# Designing a minibinder against Endonuclease V

The target is Endonuclease V from Bacteroidota.

Target sequence: MIYAFDSYYYDDKAKTVGIVLDSFTAASPAQVYTEIKEGIEAYEPGAFYKRELPCIASLLQQMPATLPQAIIIDGFVVLDDEGNKGLGGYVFELLEGKVPVIGVAKTDYAGFEQLKRAVLRGESQRPLFVSALGMDIDTAAAHIKSMYGEFRIPQVLKELDTLTKQV

Starting binder sequence: MKIKINDNTEYIVVPDEKAEDYNIYEITAKIGDKVYWYDLIVPKSKSGLEPKLKPVGSDGETKTIEEVEDKNLKKALKIILKEIQ

All structures and outcomes here are computed predictions, and none has been measured in an experiment.

## The binder's strands and the target's loops

Q: Does D39L leave the starting binder's predicted binding unchanged?

A: No, predicted binding goes down. The change replaces an acidic side chain on binder strand 4 with a hydrophobic one. Neither makes steady contact with the target, so contacts do not explain the drop. The starting design remains the baseline, the best so far.

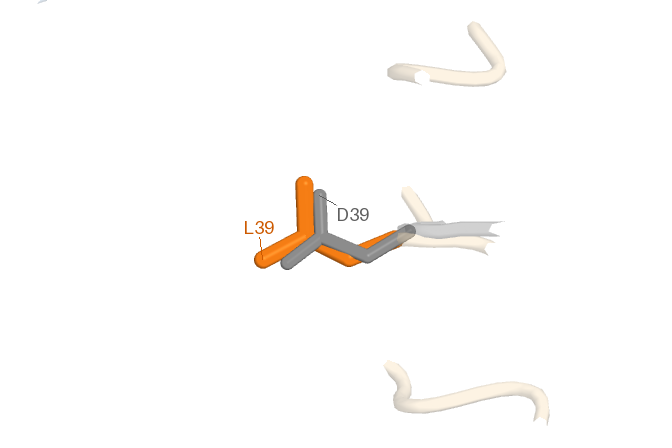
Close-up of D39L, with no target residue near enough to draw; close-ups show old side chains in gray, new ones in orange and target residues in blue. Dashes in these pictures mark polar contacts in a single prediction; some don't hold up in repeat predictions, and the text doesn't count them.

Q: Can I order K18N/E26Q/W37F without worrying about losing predicted binding?

A: No, binding is expected to drop sharply. In the baseline, binder K18 on strand 2 rests against target F151, and W37 on strand 4 against target R126. Binder E26 on strand 3 lies against target S124 and hydrogen-bonds to both it and the backbone of Q125. The changes remove two charges and shrink an aromatic ring system, and the binder can no longer be placed reliably. No single change can be blamed.

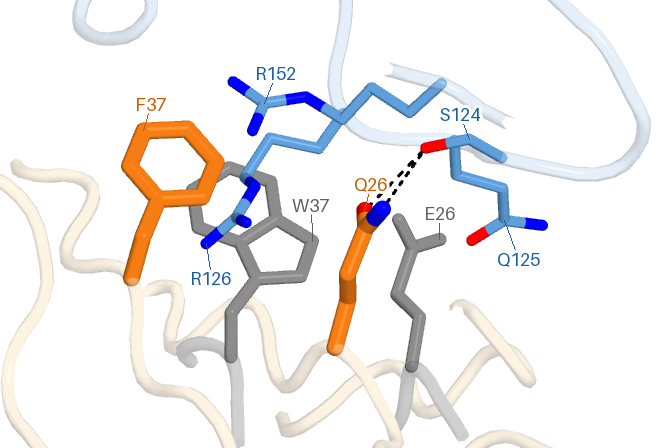
Close-up of E26Q and W37F with target S124, Q125, R126 and R152.

Q: Predict the consequence of P15I/E17M/T28R for target engagement.

A: Engagement is predicted to be much weaker. On binder strand 2, P15 sits against target F151, while E17 lies against target K158, a helix residue, and forms a salt bridge with it. On strand 3, T28 touches target Q125. Methionine cannot form that bridge and arginine is much longer than threonine, either of which might matter, but the design has no dependable placement to inspect.

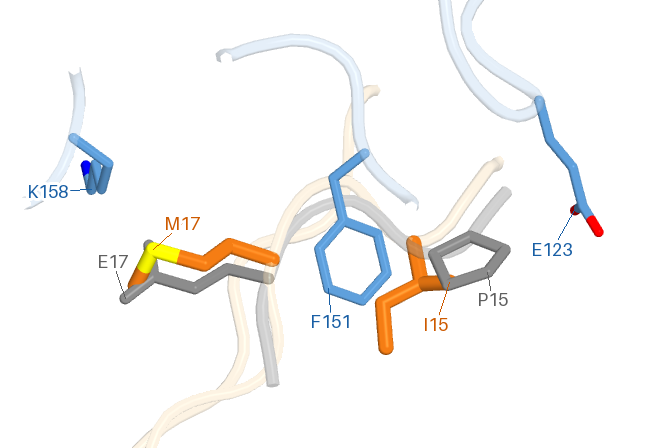
Close-up of E17M and P15I with target E123, F151 and K158.

## Around target S124, Q125 and R126

Q: Does I12A/E26Y/V56I show enhanced predicted affinity over the baseline?

A: No, it is greatly diminished. Binder I12 on strand 2 only grazes target Q125, and V56, in a binder loop, leans on target R126. Alongside the changes in their size, a bulky ring replaces the hydrogen-bonding carboxylate of E26. The modelled binder finds no clear position, and the three effects cannot be separated.

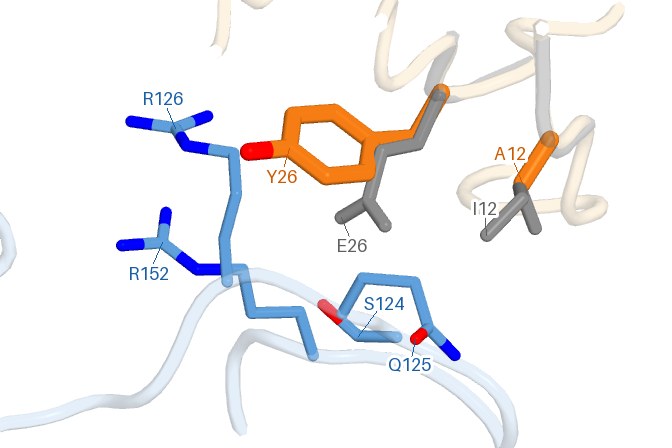
Close-up of E26Y and I12A, laid onto the baseline's pose, with target S124, Q125, R126 and R152.

Q: Does K18Y/E26A/V56Q leave predicted binding unchanged?

A: No, it falls a long way, and the bound arrangement becomes uncertain. Alanine at binder position 26 has no side-chain group to hydrogen-bond with target S124 or Q125. That is a plausible cause, though the residues facing target F151 and R126 change too.

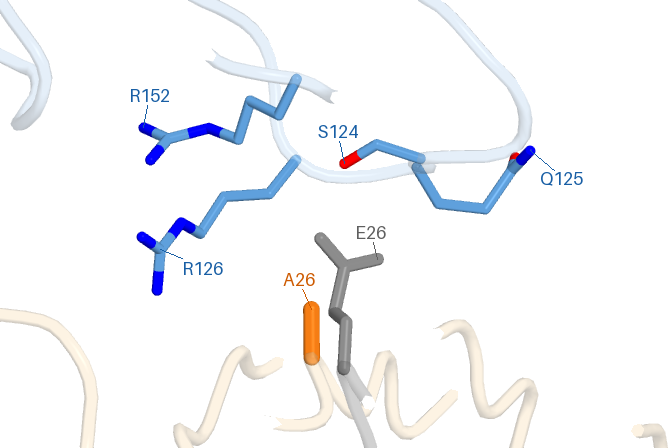
Close-up of E26A with target S124, Q125, R126 and R152.

Q: Can I order E26S without worrying about losing predicted binding?

A: No, a large loss is expected. This change alone is enough to leave the binder without a reliable placement. Serine can hydrogen-bond, but it is short and neutral. The inference is that target S124 and the Q125 backbone need glutamate's reach, its charged oxygens, or both. Backbone amides are good donors to a carboxylate.

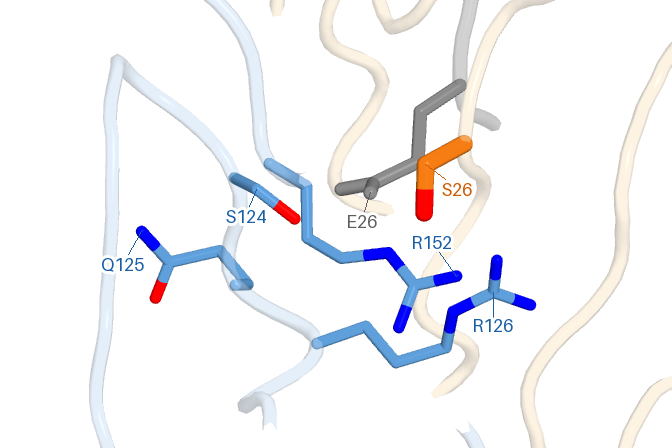
Close-up of E26S with target S124, Q125, R126 and R152.

Q: Predict the consequence of E26W for target engagement.

A: Modelled engagement is far weaker, again with no settled position for the binder. Tryptophan offers plenty of surface but no oxygen to accept hydrogen bonds from the target loop. Since small and large replacements both fare badly, the carboxylate itself probably matters. The starting design is still the baseline.

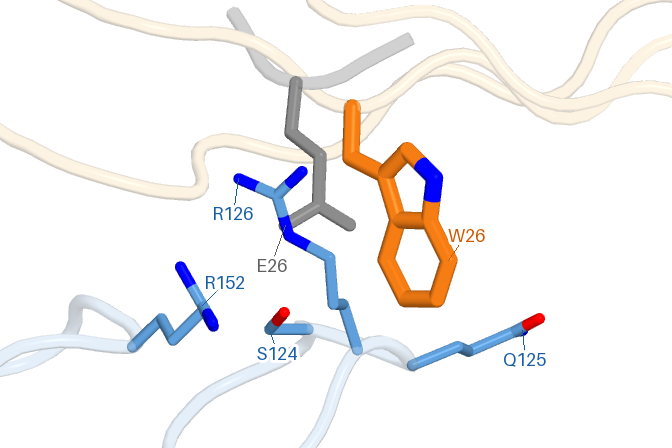
Close-up of E26W with target S124, Q125, R126 and R152.

## Binder strand 2 and its neighbours

Q: Does I12L/P15L/E17I show enhanced predicted affinity over the baseline?

A: No, it is much diminished, and the complex cannot be modelled with confidence. The leucines alter the binder's light touch on target Q125 and its proline contact with F151. Isoleucine cannot pair with the charge of target K158. Hydrophobic side chains do not appear to substitute here, at least in this combination.

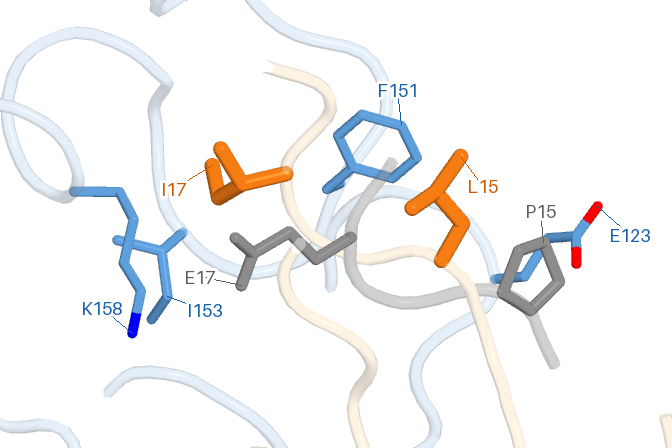
Close-up of E17I and P15L with target E123, F151, I153 and K158.

Q: Does D16K/E17K/K18Q leave predicted binding unchanged?

A: No, it goes down steeply. Binder D16 only brushes target F151 and R152, while E17 pairs with target K158 and K18 rests on F151. Turning both acids into lysines brings positive charge toward R152 and K158. Repulsion is a reasonable inference, although no trustworthy placement remains to check it against.

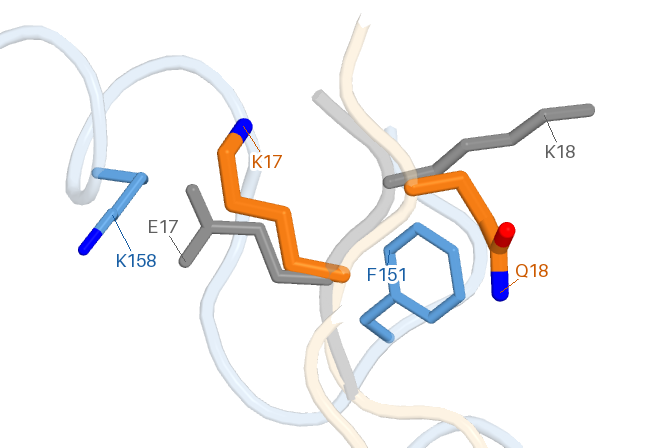
Close-up of E17K and K18Q, laid onto the baseline's pose, with target F151 and K158.

Q: Can I order I12R/D16L/E26S without worrying about losing predicted binding?

A: No, binding is expected to be far poorer, with the binder's position unresolved. Binder I12 and D16 make only marginal contacts, whereas E26 hydrogen-bonds to target S124 and Q125. E26S causes a large loss by itself, so this design shows only that the other two changes do not rescue it.

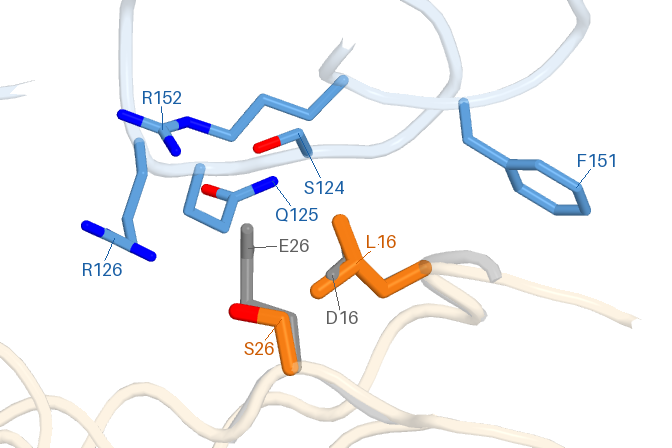
Close-up of E26S and D16L, laid onto the baseline's pose, with target S124, Q125, R126, F151 and R152.

Q: Predict the consequence of I12V/E26I/W37F for target engagement.

A: Computed engagement is much weaker, and no convincing complex emerges. The binder side chains facing target Q125 and R126 shrink, and isoleucine at position 26 cannot make glutamate's hydrogen bonds. This fits the other E26 results, but leaves the separate effects of I12V and W37F unknown.

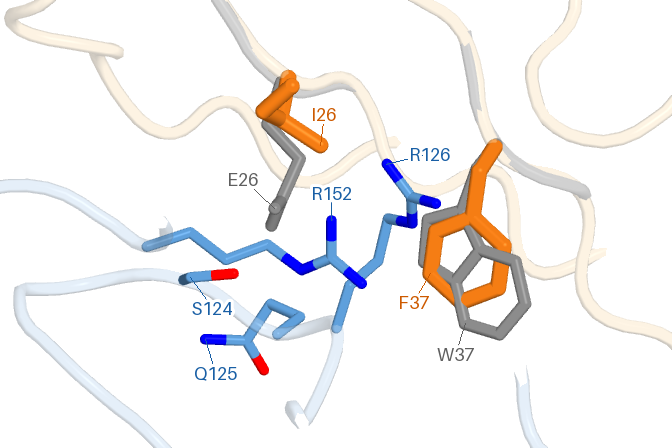
Close-up of E26I and W37F, laid onto the baseline's pose, with target S124, Q125, R126 and R152.

Q: Does V14A show enhanced predicted affinity over the baseline?

A: Yes, it is enhanced. On binder strand 2, alanine keeps the contact that valine makes with target E123, and neighbouring P15 now touches E123 as well. Removing valine's two methyl branches probably lets the strand settle closer to the target loop. V14A is carried forward as the new baseline.

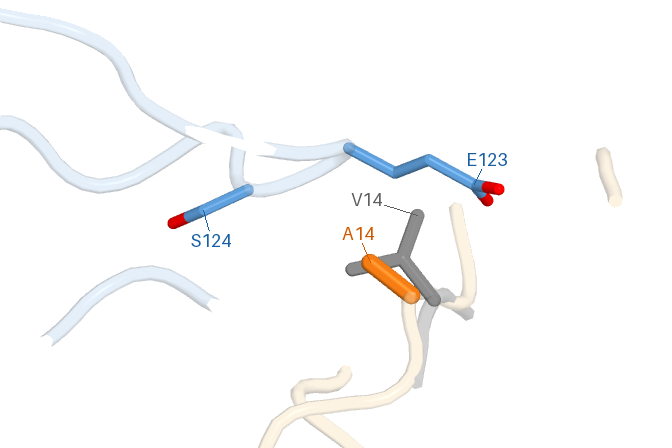
Close-up of V14A with target E123 and S124.

## The periphery and target E150, F151 and K158

Q: Does D39L, now added to V14A, leave predicted binding unchanged?

A: Yes, it is essentially unchanged. As before, neither aspartate nor leucine at this strand 4 position holds a contact with the target. Contacts do not explain why the change costs something in the starting design but not here. It is not kept.

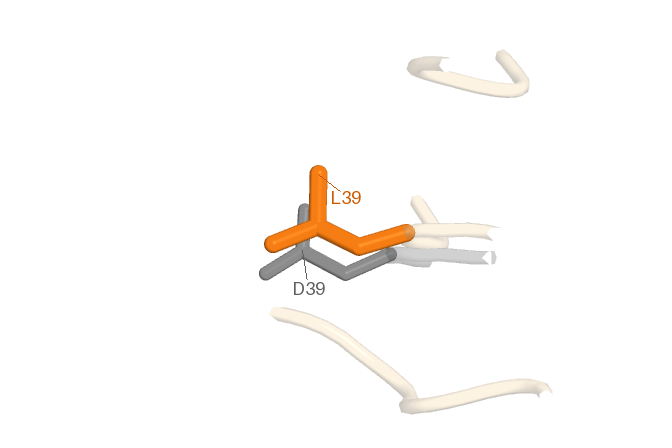
Close-up of D39L, with no target residue close enough to be drawn.

Q: Can I order K18R/V35T/S58T without worrying about losing predicted binding?

A: Yes, binding is expected to hold about steady. Binder R18 keeps lysine's contact with target F151 and adds a salt bridge to target E150. Binder positions 35, on strand 4, and 58, in a loop, have no lasting target contact before or after. The new bridge brings no clear net gain in this combination, and the baseline stays V14A.

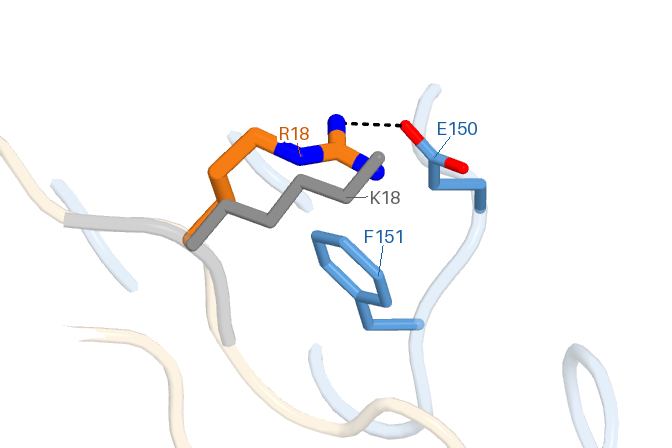
Close-up of K18R with target E150 and F151.

Q: Predict the consequence of E17L for target engagement.

A: Engagement is predicted to be far weaker. Binder E17 forms a salt bridge with target K158, whereas L17 merely skims F151 and K158. With only one change, the loss can be assigned to this position, and the missing charge pair is the likely reason. That also fits the earlier designs carrying methionine, isoleucine or lysine here. E17 stays.

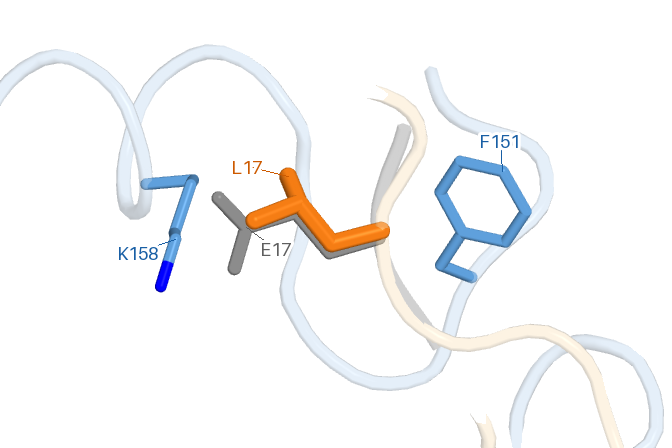
Close-up of E17L with target F151 and K158.

Q: Does K18R/G57N/I84V show enhanced predicted affinity over the baseline?

A: Yes, it is enhanced. Binder R18 again bridges to target E150 while resting on F151, a pairing that suits arginine's long, flat-ended, charged side chain. Binder positions 57, in a loop, and 84, in the helix, make no steady target contact in either form. The bridge may help, but it also appears in K18R/V35T/S58T without a gain, so K18R cannot take sole credit. All three changes join V14A in the baseline.

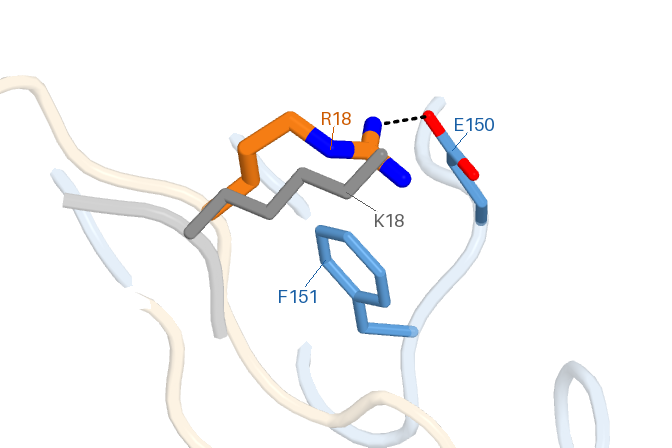
Close-up of K18R with target E150 and F151.

Q: Does P15K/T28I/W37Y leave predicted binding unchanged?

A: No, it drops heavily, and the binder loses its well-defined placement. In the baseline, binder P15 touches target E123 and F151, T28 touches Q125, and W37 lies on R126. A long, flexible lysine replaces the compact proline, threonine's hydroxyl goes, and the aromatic surface shrinks. Any of these could contribute, and none is kept.

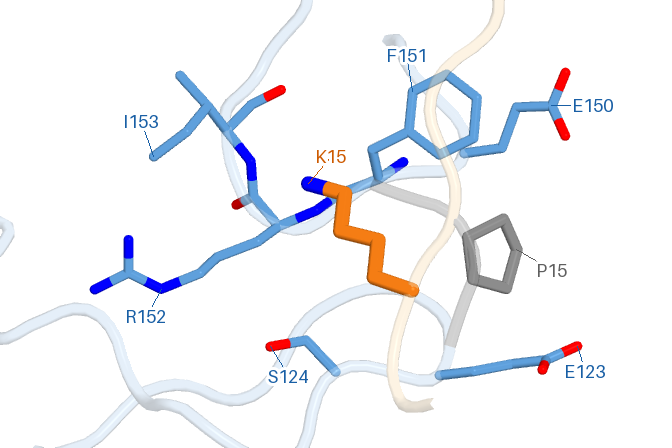
Close-up of P15K, laid onto the baseline's pose, with target E123, S124, E150, F151, R152 and I153.

## The interface as a whole

The best design is V14A/K18R/G57N/I84V. It is predicted to bind far better than the starting design, and its interface is modelled with confidence.

Final binder sequence: MKIKINDNTEYIVAPDERAEDYNIYEITAKIGDKVYWYDLIVPKSKSGLEPKLKPVNSDGETKTIEEVEDKNLKKALKIILKEVQ

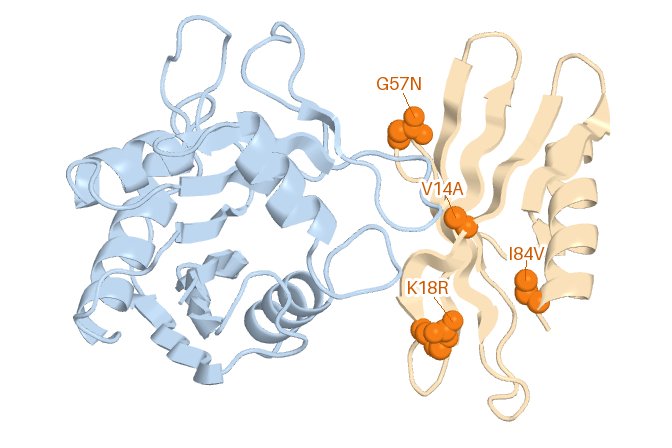
The whole final complex, with the target in pale blue, the binder in pale orange and the side chains that differ from the start as orange spheres.

The predictions most clearly favor two binder glutamates: E26, hydrogen-bonded to target S124 and the Q125 backbone, and E17, paired with target K158. Every design replacing either fares far worse, including the single changes. They also favor a small side chain, alanine, at binder position 14 against target E123. Arginine at 18 suits target E150 and F151, though its own benefit is not isolated.

The remaining packing comes from binder P15 on target E123 and F151, I12 and T28 on Q125, and W37 on R126. These are changed only in combinations, all predicted to be much poorer, so keeping the proline, isoleucine, threonine and tryptophan is prudent rather than shown to be necessary. Above all, the predictions favor keeping both carboxylates and avoiding hydrophobic or other neutral replacements for them.